A binder at this site has to cover a greasy, leucine-rich patch of helices while accommodating the charged side chains around it, most of them acidic. Burying nonpolar surface is generally favorable, but taking water away from a charge is costly unless a polar partner replaces it. The target is a death-on-curing family toxin from a type II toxin-antitoxin system of an uncultured Fretibacterium species, and the binder is a nanobody. All structures and binding outcomes here are computed predictions, with no experiment behind them.

Target sequence: MSSQGIEWLDEEAILDAVLLLQEQYAGDPIGIINLNPIGYVANLAAVSHYYGSDILALAAVIGRSIIQGHPLQDGNKRLGILLMTLFLSENGLRLQASEKEIAETALSLARGTLDFNGLRSWLEAHTCREKIFSEEEG

Starting nanobody: QVQLVESGGGLVQPGRSLRLSCAASGYDIGRFAMAWYRQAPGKQRELVASITSGGSTNYADSVKGRFTISRDNGKNTVYLQMNSLKPEDTAVYYCNVGSPFYWGQGTQVTVSS

The two are predicted to dock like this:
Amino acid sequence: MSSQGIEWLDEEAILDAVLLLQEQYAGDPIGIINLNPIGYVANLAAVSHYYGSDILALAAVIGRSIIQGHPLQDGNKRLGILLMTLFLSENGLRLQASEKEIAETALSLARGTLDFNGLRSWLEAHTCREKIFSEEEG
Amino acid sequence: QVQLVESGGGLVQPGRSLRLSCAASGYDIGRFAMAWYRQAPGKQRELVASITSGGSTNYADSVKGRFTISRDNGKNTVYLQMNSLKPEDTAVYYCNVGSPFYWGQGTQVTVSS
């Protein structure tokens, strides 16, 4: 795995992920109250070498930064999990956990009872590694 | 408003083909990886195929070589071409982005003689 082969979430992708959450908030706009965690995630490529270009570690950074950084007025747990899921999927991995397991993990991150290493270990146990293939005929 | 609407399911004989469509609205499907899942009665929902924003694909072993996922960003639609259908492909097929969060209502595929 090399940092040049990683598919990143840019700021526009992250903001579009906020729009995906819109459906779950019954018509009220989702309120972004702090752009700093979004900007950090959007520029994560700059520090990918520091994490050894480890996709699971990078996903854990994304999730933790959003859930604990509180960029939204509400929905930060869901945004953090969503962005981890989208990042993993772009990089040939798939989160495989029940909704209950995901919710419990997100809550532990929000409360500060699950740290970075714990989240990475949880992702390793709940992620199916599948190789990226060439696009098939359409 | 984000919506995923599947269509194209039906009752077919073994060996035949179906093409499922997932029309998305409320966001640009070119932004994110999208997937097809299926759930047979009494079974867990399982991944069938996925396609990344860059066009890379992945398939469950049980469907590899028979199913093809594709995307038309201009129509904001994801497809699943299902060839050489078998009775074990019988399931409700769901379009997905950002599992476990965004699912369509599903389309029934029944493969029976």

Numbering runs sequentially along each chain and follows no antibody scheme. Every swap is in the nanobody, whose binding loops are CDR1, CDR2 and CDR3. Each variant is built on the best design so far and compared with it, and its swaps are carried forward only if the prediction improves.

## Variant 1: positions 53 and 57

We begin in CDR2 with Ser53→Trp and Thr57→Ile. Ser53 hydrogen-bonds to the target's Glu90 through both backbone and side chain, while Thr57 only grazes the target's Phe133 and Glu135.

What happens to predicted binding with this pair is that it drops sharply. No reliable bound arrangement emerges. Trading a small hydroxyl for a bulky indole may disrupt the bonding to Glu90, though either swap could be responsible.

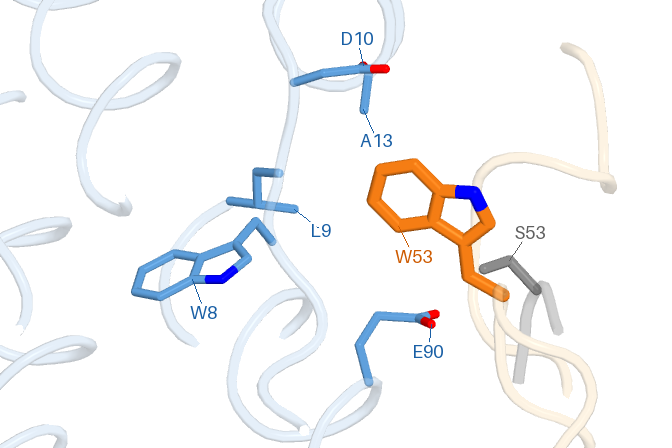
Ser53→Trp, with the old side chain in gray, the new one in orange, and target residues including Trp8, Ala13 and Glu90 in blue. Each close-up shows one of several predicted models, with close polar atoms joined by dashes; the text goes by what most predictions agree on, which may be fewer bonds.

## Variant 2: positions 31, 98 and 101

Next come Arg31→Ile in CDR1, and Gly98→Ala and Phe101→Tyr in CDR3. Arg31 forms salt bridges with the target's Glu12 and Asp16. Gly98 brushes target residues Leu82, Thr85 and Leu86, and Phe101 rests against the target's Arg78, Ile81 and Leu82.

The thing to know about this trio is that it greatly weakens the modelled interaction. The nanobody's placement becomes uncertain. Lost charge pairing is a plausible cause, as is a new hydroxyl in largely nonpolar surroundings.

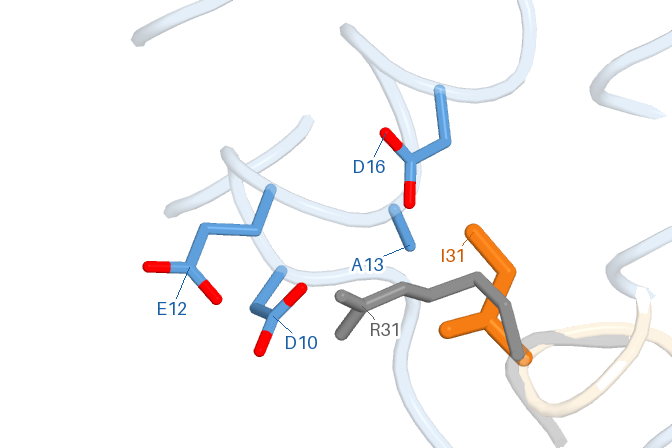
Arg31→Ile, overlaid on the earlier design's pose, near target residues Glu12, Ala13 and Asp16.

## Variant 3: positions 33 and 98

This variant combines Ala33→Val in CDR1 with Gly98→Gln. Ala33 sits against the target's Ser89, and its backbone hydrogen-bonds to the target's Glu90. Gly98 lies lightly against the same helix.

If we introduce both, what we see is much looser predicted binding, with no dependable pose. Both swaps add bulk where there may be little room.

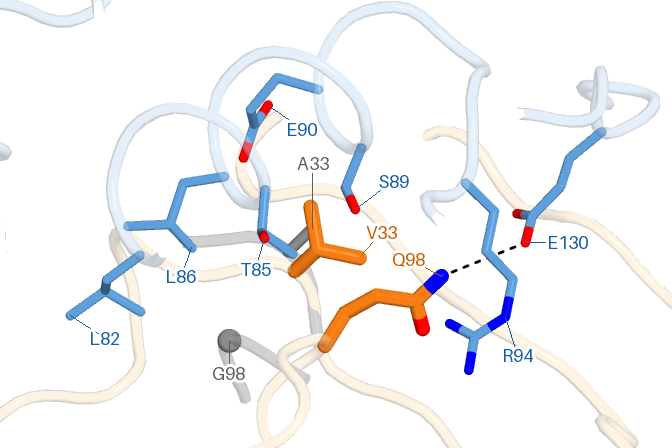
Gly98→Gln and Ala33→Val with target residues including Leu82, Leu86, Ser89 and Glu90.

## Variant 4: position 32

Phe32→Tyr adds a hydroxyl to a CDR1 ring nestled among the target's Ala13, Asp16, Ala17, Leu20 and Leu86.

Incorporating it is expected to reduce affinity. The new contacts cannot be assigned with confidence, but this mostly nonpolar pocket probably lacks either the space or a good partner for the hydroxyl.

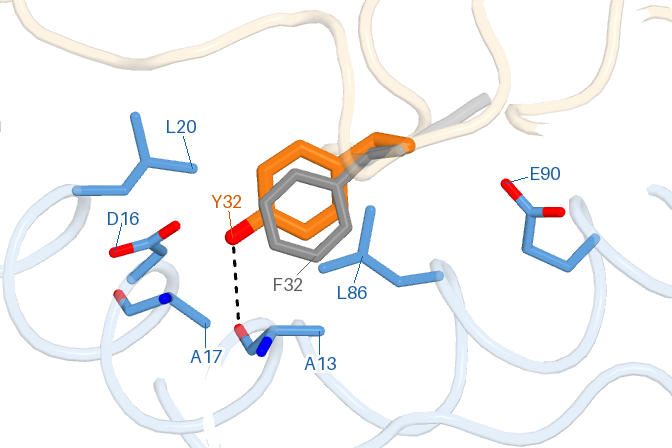
Phe32→Tyr among target residues Ala13, Asp16, Ala17, Leu20 and Leu86.

## Variant 5: position 98

Gly98→Ala now appears alone. With no side chain, the glycine makes only glancing contact with the target's Leu82, Thr85 and Leu86.

A note on this swap: predicted binding goes up, and Ala98 is carried forward. Its methyl settles against the target's Leu86, although the nanobody's Tyr102 loses its packing against the target's Leu82. Alanine likely fills a small gap and may also stiffen the loop. In hindsight, the trouble in variant 2 probably involves its other swaps.

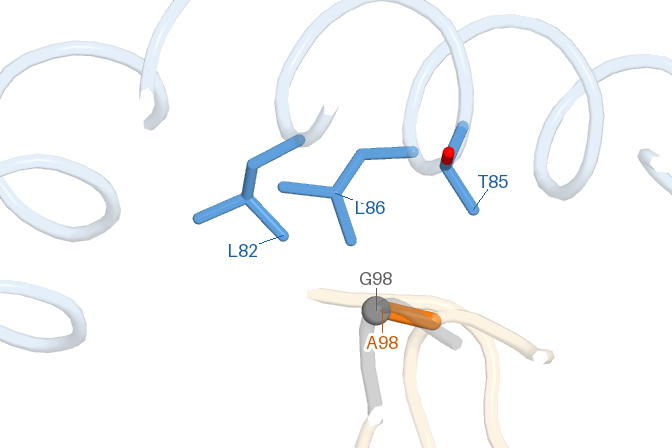
Gly98→Ala beside target residues Leu82, Thr85 and Leu86.

## Variant 6: positions 58, 97 and 99

Asn58→Leu in CDR2 joins Val97→Leu and Ser99→Asp in CDR3. The old residues touch the target only faintly: Asn58 at its Glu130, Val97 at its Leu86, and Ser99 at its Thr85 and Arg94.

What happens to computed binding is that it falls steeply, and no convincing complex forms. Such faint original contacts do not explain the loss.

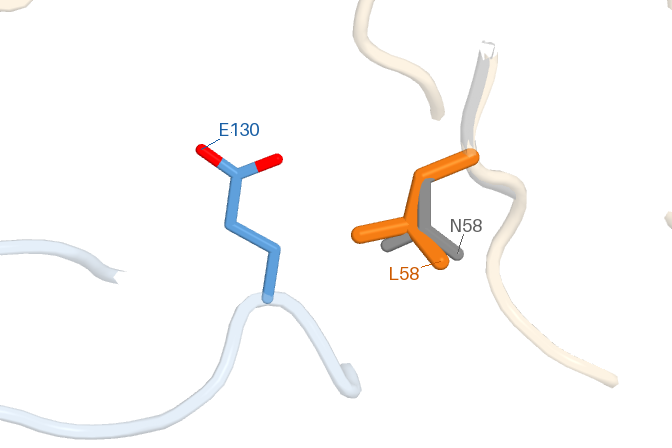
Asn58→Leu, overlaid on the earlier design's pose, beside the target's Glu130.

## Variant 7: positions 31, 50 and 54

Arg31→Glu comes with Ser50→Lys and Gly54→Asn in CDR2. Arg31 pairs with the target's Glu12 and Asp16, Ser50 hydrogen-bonds to its Glu130, and Gly54 skims its Glu90.

The thing to know about this set is that it severely weakens the predicted interaction, leaving the pose unresolved. Glu31 would face acidic neighbors, so repulsion is a likely contributor.

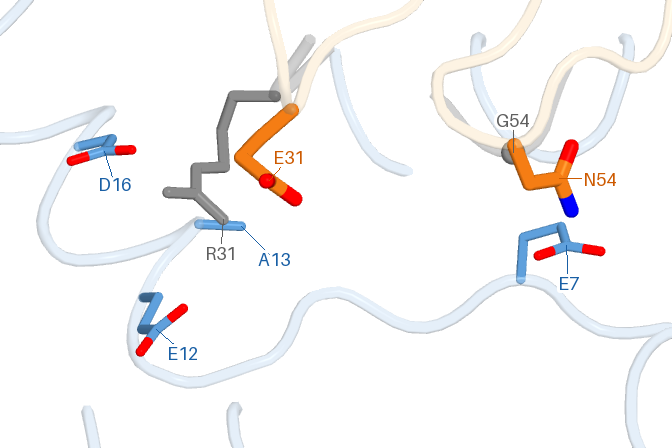
Arg31→Glu and Gly54→Asn, overlaid on the earlier design's pose, with target residues Glu7, Glu12, Ala13 and Asp16.

## Variant 8: positions 27, 53 and 98

The swaps are Tyr27→Leu in CDR1, Ser53→Thr and Ala98→Val. Tyr27 leans on the target's Leu20, Ser53 bonds to its Glu90, and Ala98 meets its Leu86.

If we introduce these, the model shows far looser binding and no trustworthy placement. Threonine and valine both branch close to the backbone and may crowd snug positions, but neither is tested alone.

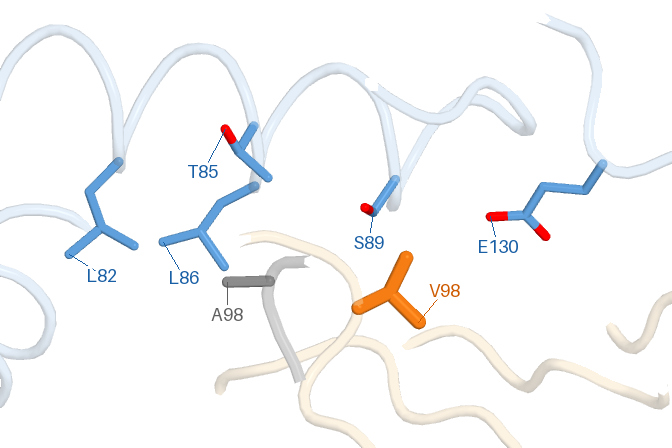
Ala98→Val, overlaid on the earlier design's pose, near target residues Leu82, Thr85, Leu86 and Ser89.

## Variant 9: positions 33 and 53

Ala33→Val and Ser53→Gly both alter residues that hydrogen-bond to the target's Glu90. Ala33 also rests on the target's Ser89.

Incorporating them is predicted to reduce affinity greatly, and the bound geometry is unclear. Glycine removes the bonding hydroxyl, while valine may again be too large.

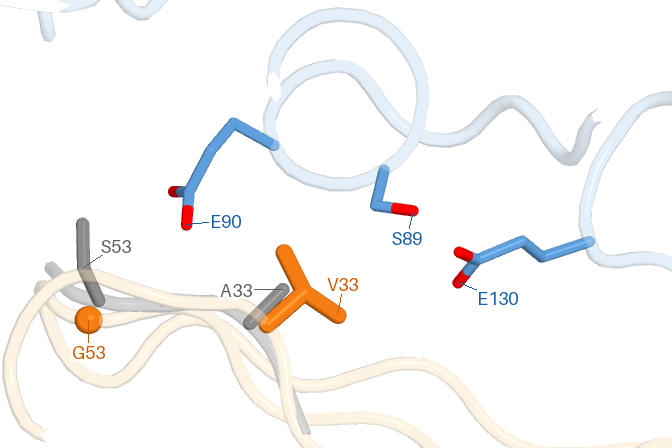
Ala33→Val and Ser53→Gly, overlaid on the earlier design's pose, with target residues Ser89, Glu90 and Glu130.

## Variant 10: positions 26, 54 and 56

Gly26→Pro in CDR1 accompanies Gly54→Arg and Ser56→Gln in CDR2. Gly26 and Ser56 have no consistent target contact, and Gly54 just reaches the target's Glu90.

A note on this combination: predicted binding rises a great deal, and all three swaps are kept. Arg54 forms a salt bridge with the target's Glu7, which Gln56 also brushes, and the nanobody's Tyr27 gains packing against the target's Leu19. Pro26 stays off the target but may restrain its loop. The new charge pair is an appealing explanation, although the gain belongs to the set.

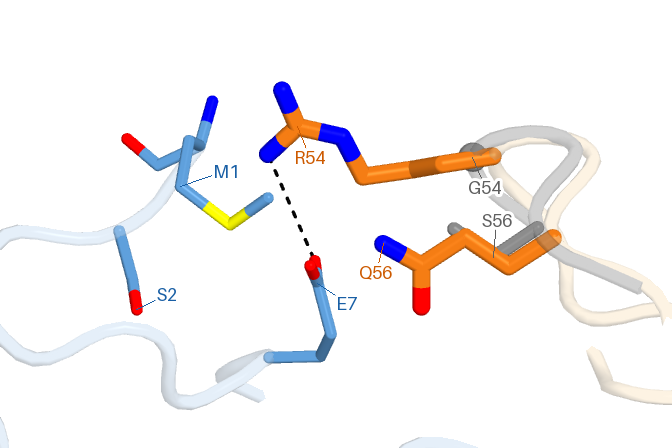
Gly54→Arg and Ser56→Gln with target residues Met1, Ser2 and Glu7.

## Variant 11: positions 54, 99 and 101

Here we have Arg54→Trp, Ser99→Ala and Phe101→Ile. Arg54 pairs with the target's Glu7, Ser99 grazes its Thr85, Arg94 and Leu95, and Phe101 covers its Ile81, Leu82 and Thr85.

What happens to modelled binding is that it plunges, with no clear pose remaining. Losing the salt bridge, the broad aromatic face, or both could account for this.

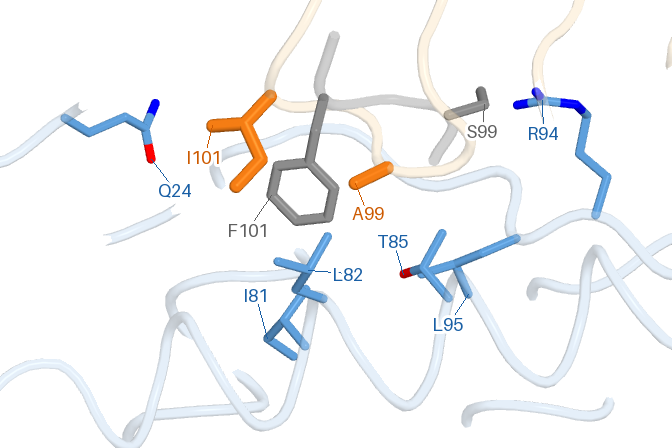
Phe101→Ile and Ser99→Ala with target residues including Ile81, Leu82, Thr85 and Arg94.

## Variant 12: positions 32, 58 and 102

Phe32→Met and Asn58→Thr come with Tyr102→Ser in CDR3. Phe32 occupies its pocket between target helices, and Asn58 skims the target's Glu130 and Lys131. Tyr102 lies against the target's Leu20 and Gln24 and hydrogen-bonds to that leucine's backbone.

The thing to know about these swaps is that they greatly weaken the computed interaction. The nanobody shifts. Met32 retains only the target's Asp16, Ser102 bonds to the backbone of its Gln24, and Thr58 bonds to its Glu130. The CDR2 region gains contacts with the target's Ile132 and Phe133, while the nanobody's Val2, Ala33 and Leu47 lose packing. Gains at the edge apparently cannot replace aromatic packing at the center.

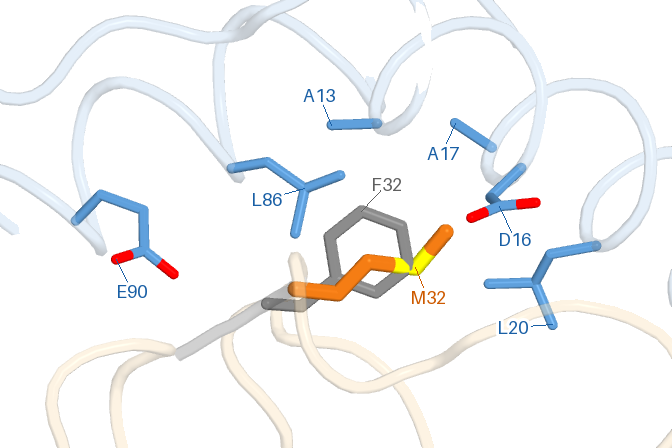
Phe32→Met among target residues Ala13, Asp16, Ala17, Leu20 and Leu86.

## Variant 13: positions 32 and 50

Phe32→Tyr is now paired with Ser50→Gly. Phe32 sits in the pocket lined by the target's Leu20 and Leu86, and Ser50 hydrogen-bonds to the target's Glu130.

If we introduce the pair, we see much looser predicted binding and no settled arrangement. This fits the pocket's apparent dislike of a hydroxyl in variant 4, and glycine may add a penalty of its own.

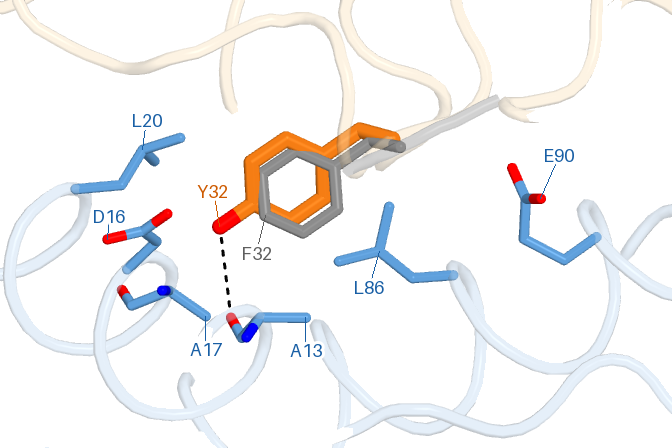
Phe32→Tyr with target residues including Ala17, Leu20, Leu86 and Glu90.

## Variant 14: positions 27 and 50

Tyr27→Asn and Ser50→Asn put amides into CDR1 and CDR2. At this stage Tyr27 rests on the target's Leu19 and Glu23, and Ser50 still bonds to its Glu130.

Incorporating both is expected to boost affinity, and they join the best design so far. Asn27 hydrogen-bonds to the backbone of the target's Leu19 and lies against its Leu20. Asn50 only brushes the target's Ser89 and Glu130, and the nanobody's Phe32 loses packing against the target's Ala13. The new bond may outweigh these losses, but the swaps are not tested separately.

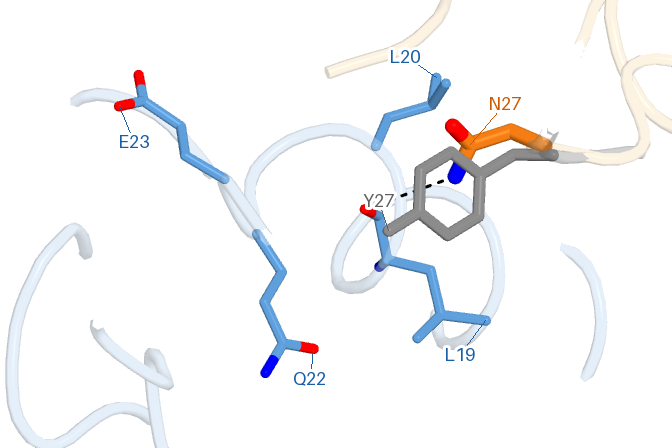
Tyr27→Asn beside target residues Leu19, Leu20, Gln22 and Glu23.

## Variant 15: positions 50, 58 and 99

This variant carries Asn50→Glu, Asn58→Lys and Ser99→Gln. Asn58 now lies along the target's Glu130, Lys131 and Ile132. Asn50 lightly touches the target's Ser89 and Glu130, and Ser99 its Thr85, Arg94 and Leu95.

A note on this trio: predicted binding goes far down. Glu50 gains a salt bridge with the target's Arg94 but sits near its like-charged Glu130. Lys58 merely grazes the target's Gly92 and Glu130, and Gln99 bonds to the backbone of its Leu95. Repulsion and lost packing probably outweigh the new bonds, so a salt bridge needs judging together with its neighbors.

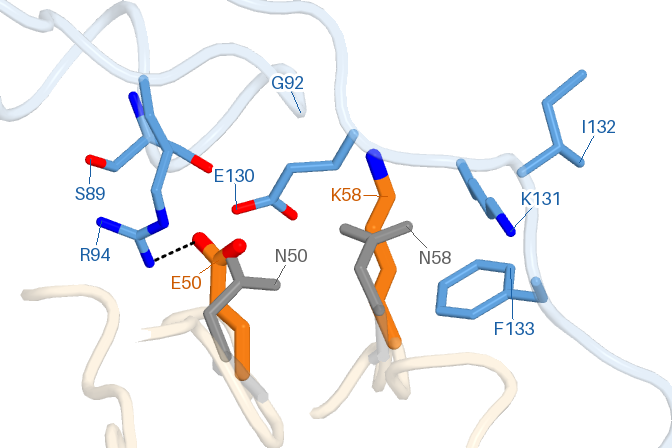
Asn58→Lys and Asn50→Glu with target residues including Arg94, Glu130, Lys131 and Ile132.

## Variant 16: positions 28, 35 and 58

Asp28→Leu and Ala35→Met in CDR1 accompany Asn58→Leu. Asp28 skims the target's Asp16, Ala35 has no lasting contact, and Asn58 lines the target loop from Glu130 to Ile132.

What happens to predicted binding is that it falls a long way. Leu28 meets the target's Asp16, Leu19 and Leu20, Met35 brushes its Ser89, and Leu58 moves onto its Gly92. The nanobody's Ile29, Ala98 and Tyr102 gain packing, but Asn27 loses its hold on the target's Leu19 and Leu20, and Arg31 leaves the target's Ala13. The added nonpolar contacts seem to displace more useful ones.

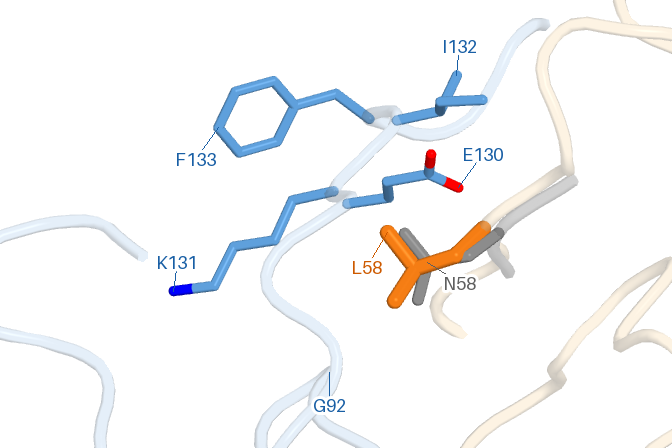
Asn58→Leu with target residues Gly92, Glu130, Lys131, Ile132 and Phe133.

## Variant 17: position 31

Arg31→Val stands alone. The arginine lies against the target's Glu12 and Ala13 and forms a salt bridge with its Asp16.

The thing to know about this swap is that it greatly weakens the predicted interaction. Val31 still touches these target residues but cannot form the salt bridge, which suggests that positive charge is what matters here.

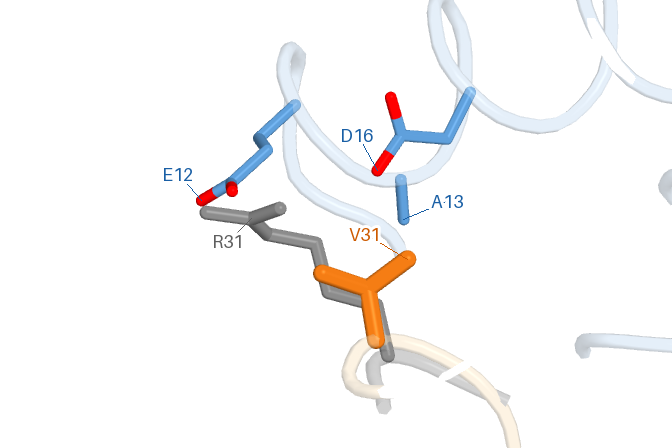
Arg31→Val beside target residues Glu12, Ala13 and Asp16.

## The resulting design

The best design overall is variant 14, which carries Gly26→Pro, Tyr27→Asn, Ser50→Asn, Gly54→Arg, Ser56→Gln and Gly98→Ala. It is predicted to bind far better than the starting nanobody, and its interface is modelled with confidence.

Final nanobody: QVQLVESGGGLVQPGRSLRLSCAASPNDIGRFAMAWYRQAPGKQRELVANITSRGQTNYADSVKGRFTISRDNGKNTVYLQMNSLKPEDTAVYYCNVASPFYWGQGTQVTVSS

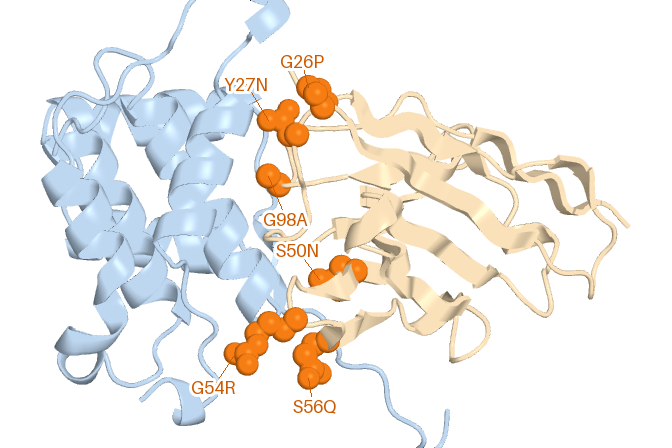
The final complex, with the target in pale blue, the nanobody in pale orange, and side chains that differ from the start as orange spheres.

## What this target wants from a binder

At the nonpolar center, the predictions favor a close fit. Single swaps support phenylalanine over tyrosine at nanobody position 32, and alanine over glycine at 98, against the target's Leu86. Combined swaps suggest, less firmly, keeping the nanobody's aromatic Phe101 and Tyr102 and its small Ala33.

Around the rim, they favor matched polar partners. The clearest case is the nanobody's Arg31 facing the target's Asp16. With support only from combined swaps, they also favor Arg54 at the target's Glu7, Ser53 at its Glu90, Asn27 at the backbone of its Leu19, and Asn58 along its Glu130 loop.

The predictions argue against removing the positive charge at nanobody position 31 or adding a hydroxyl to the ring at 32. More tentatively, they disfavor going larger than alanine at 33 or 98, placing a charge at 50, and adding greasy surface at the expense of well-placed polar contacts.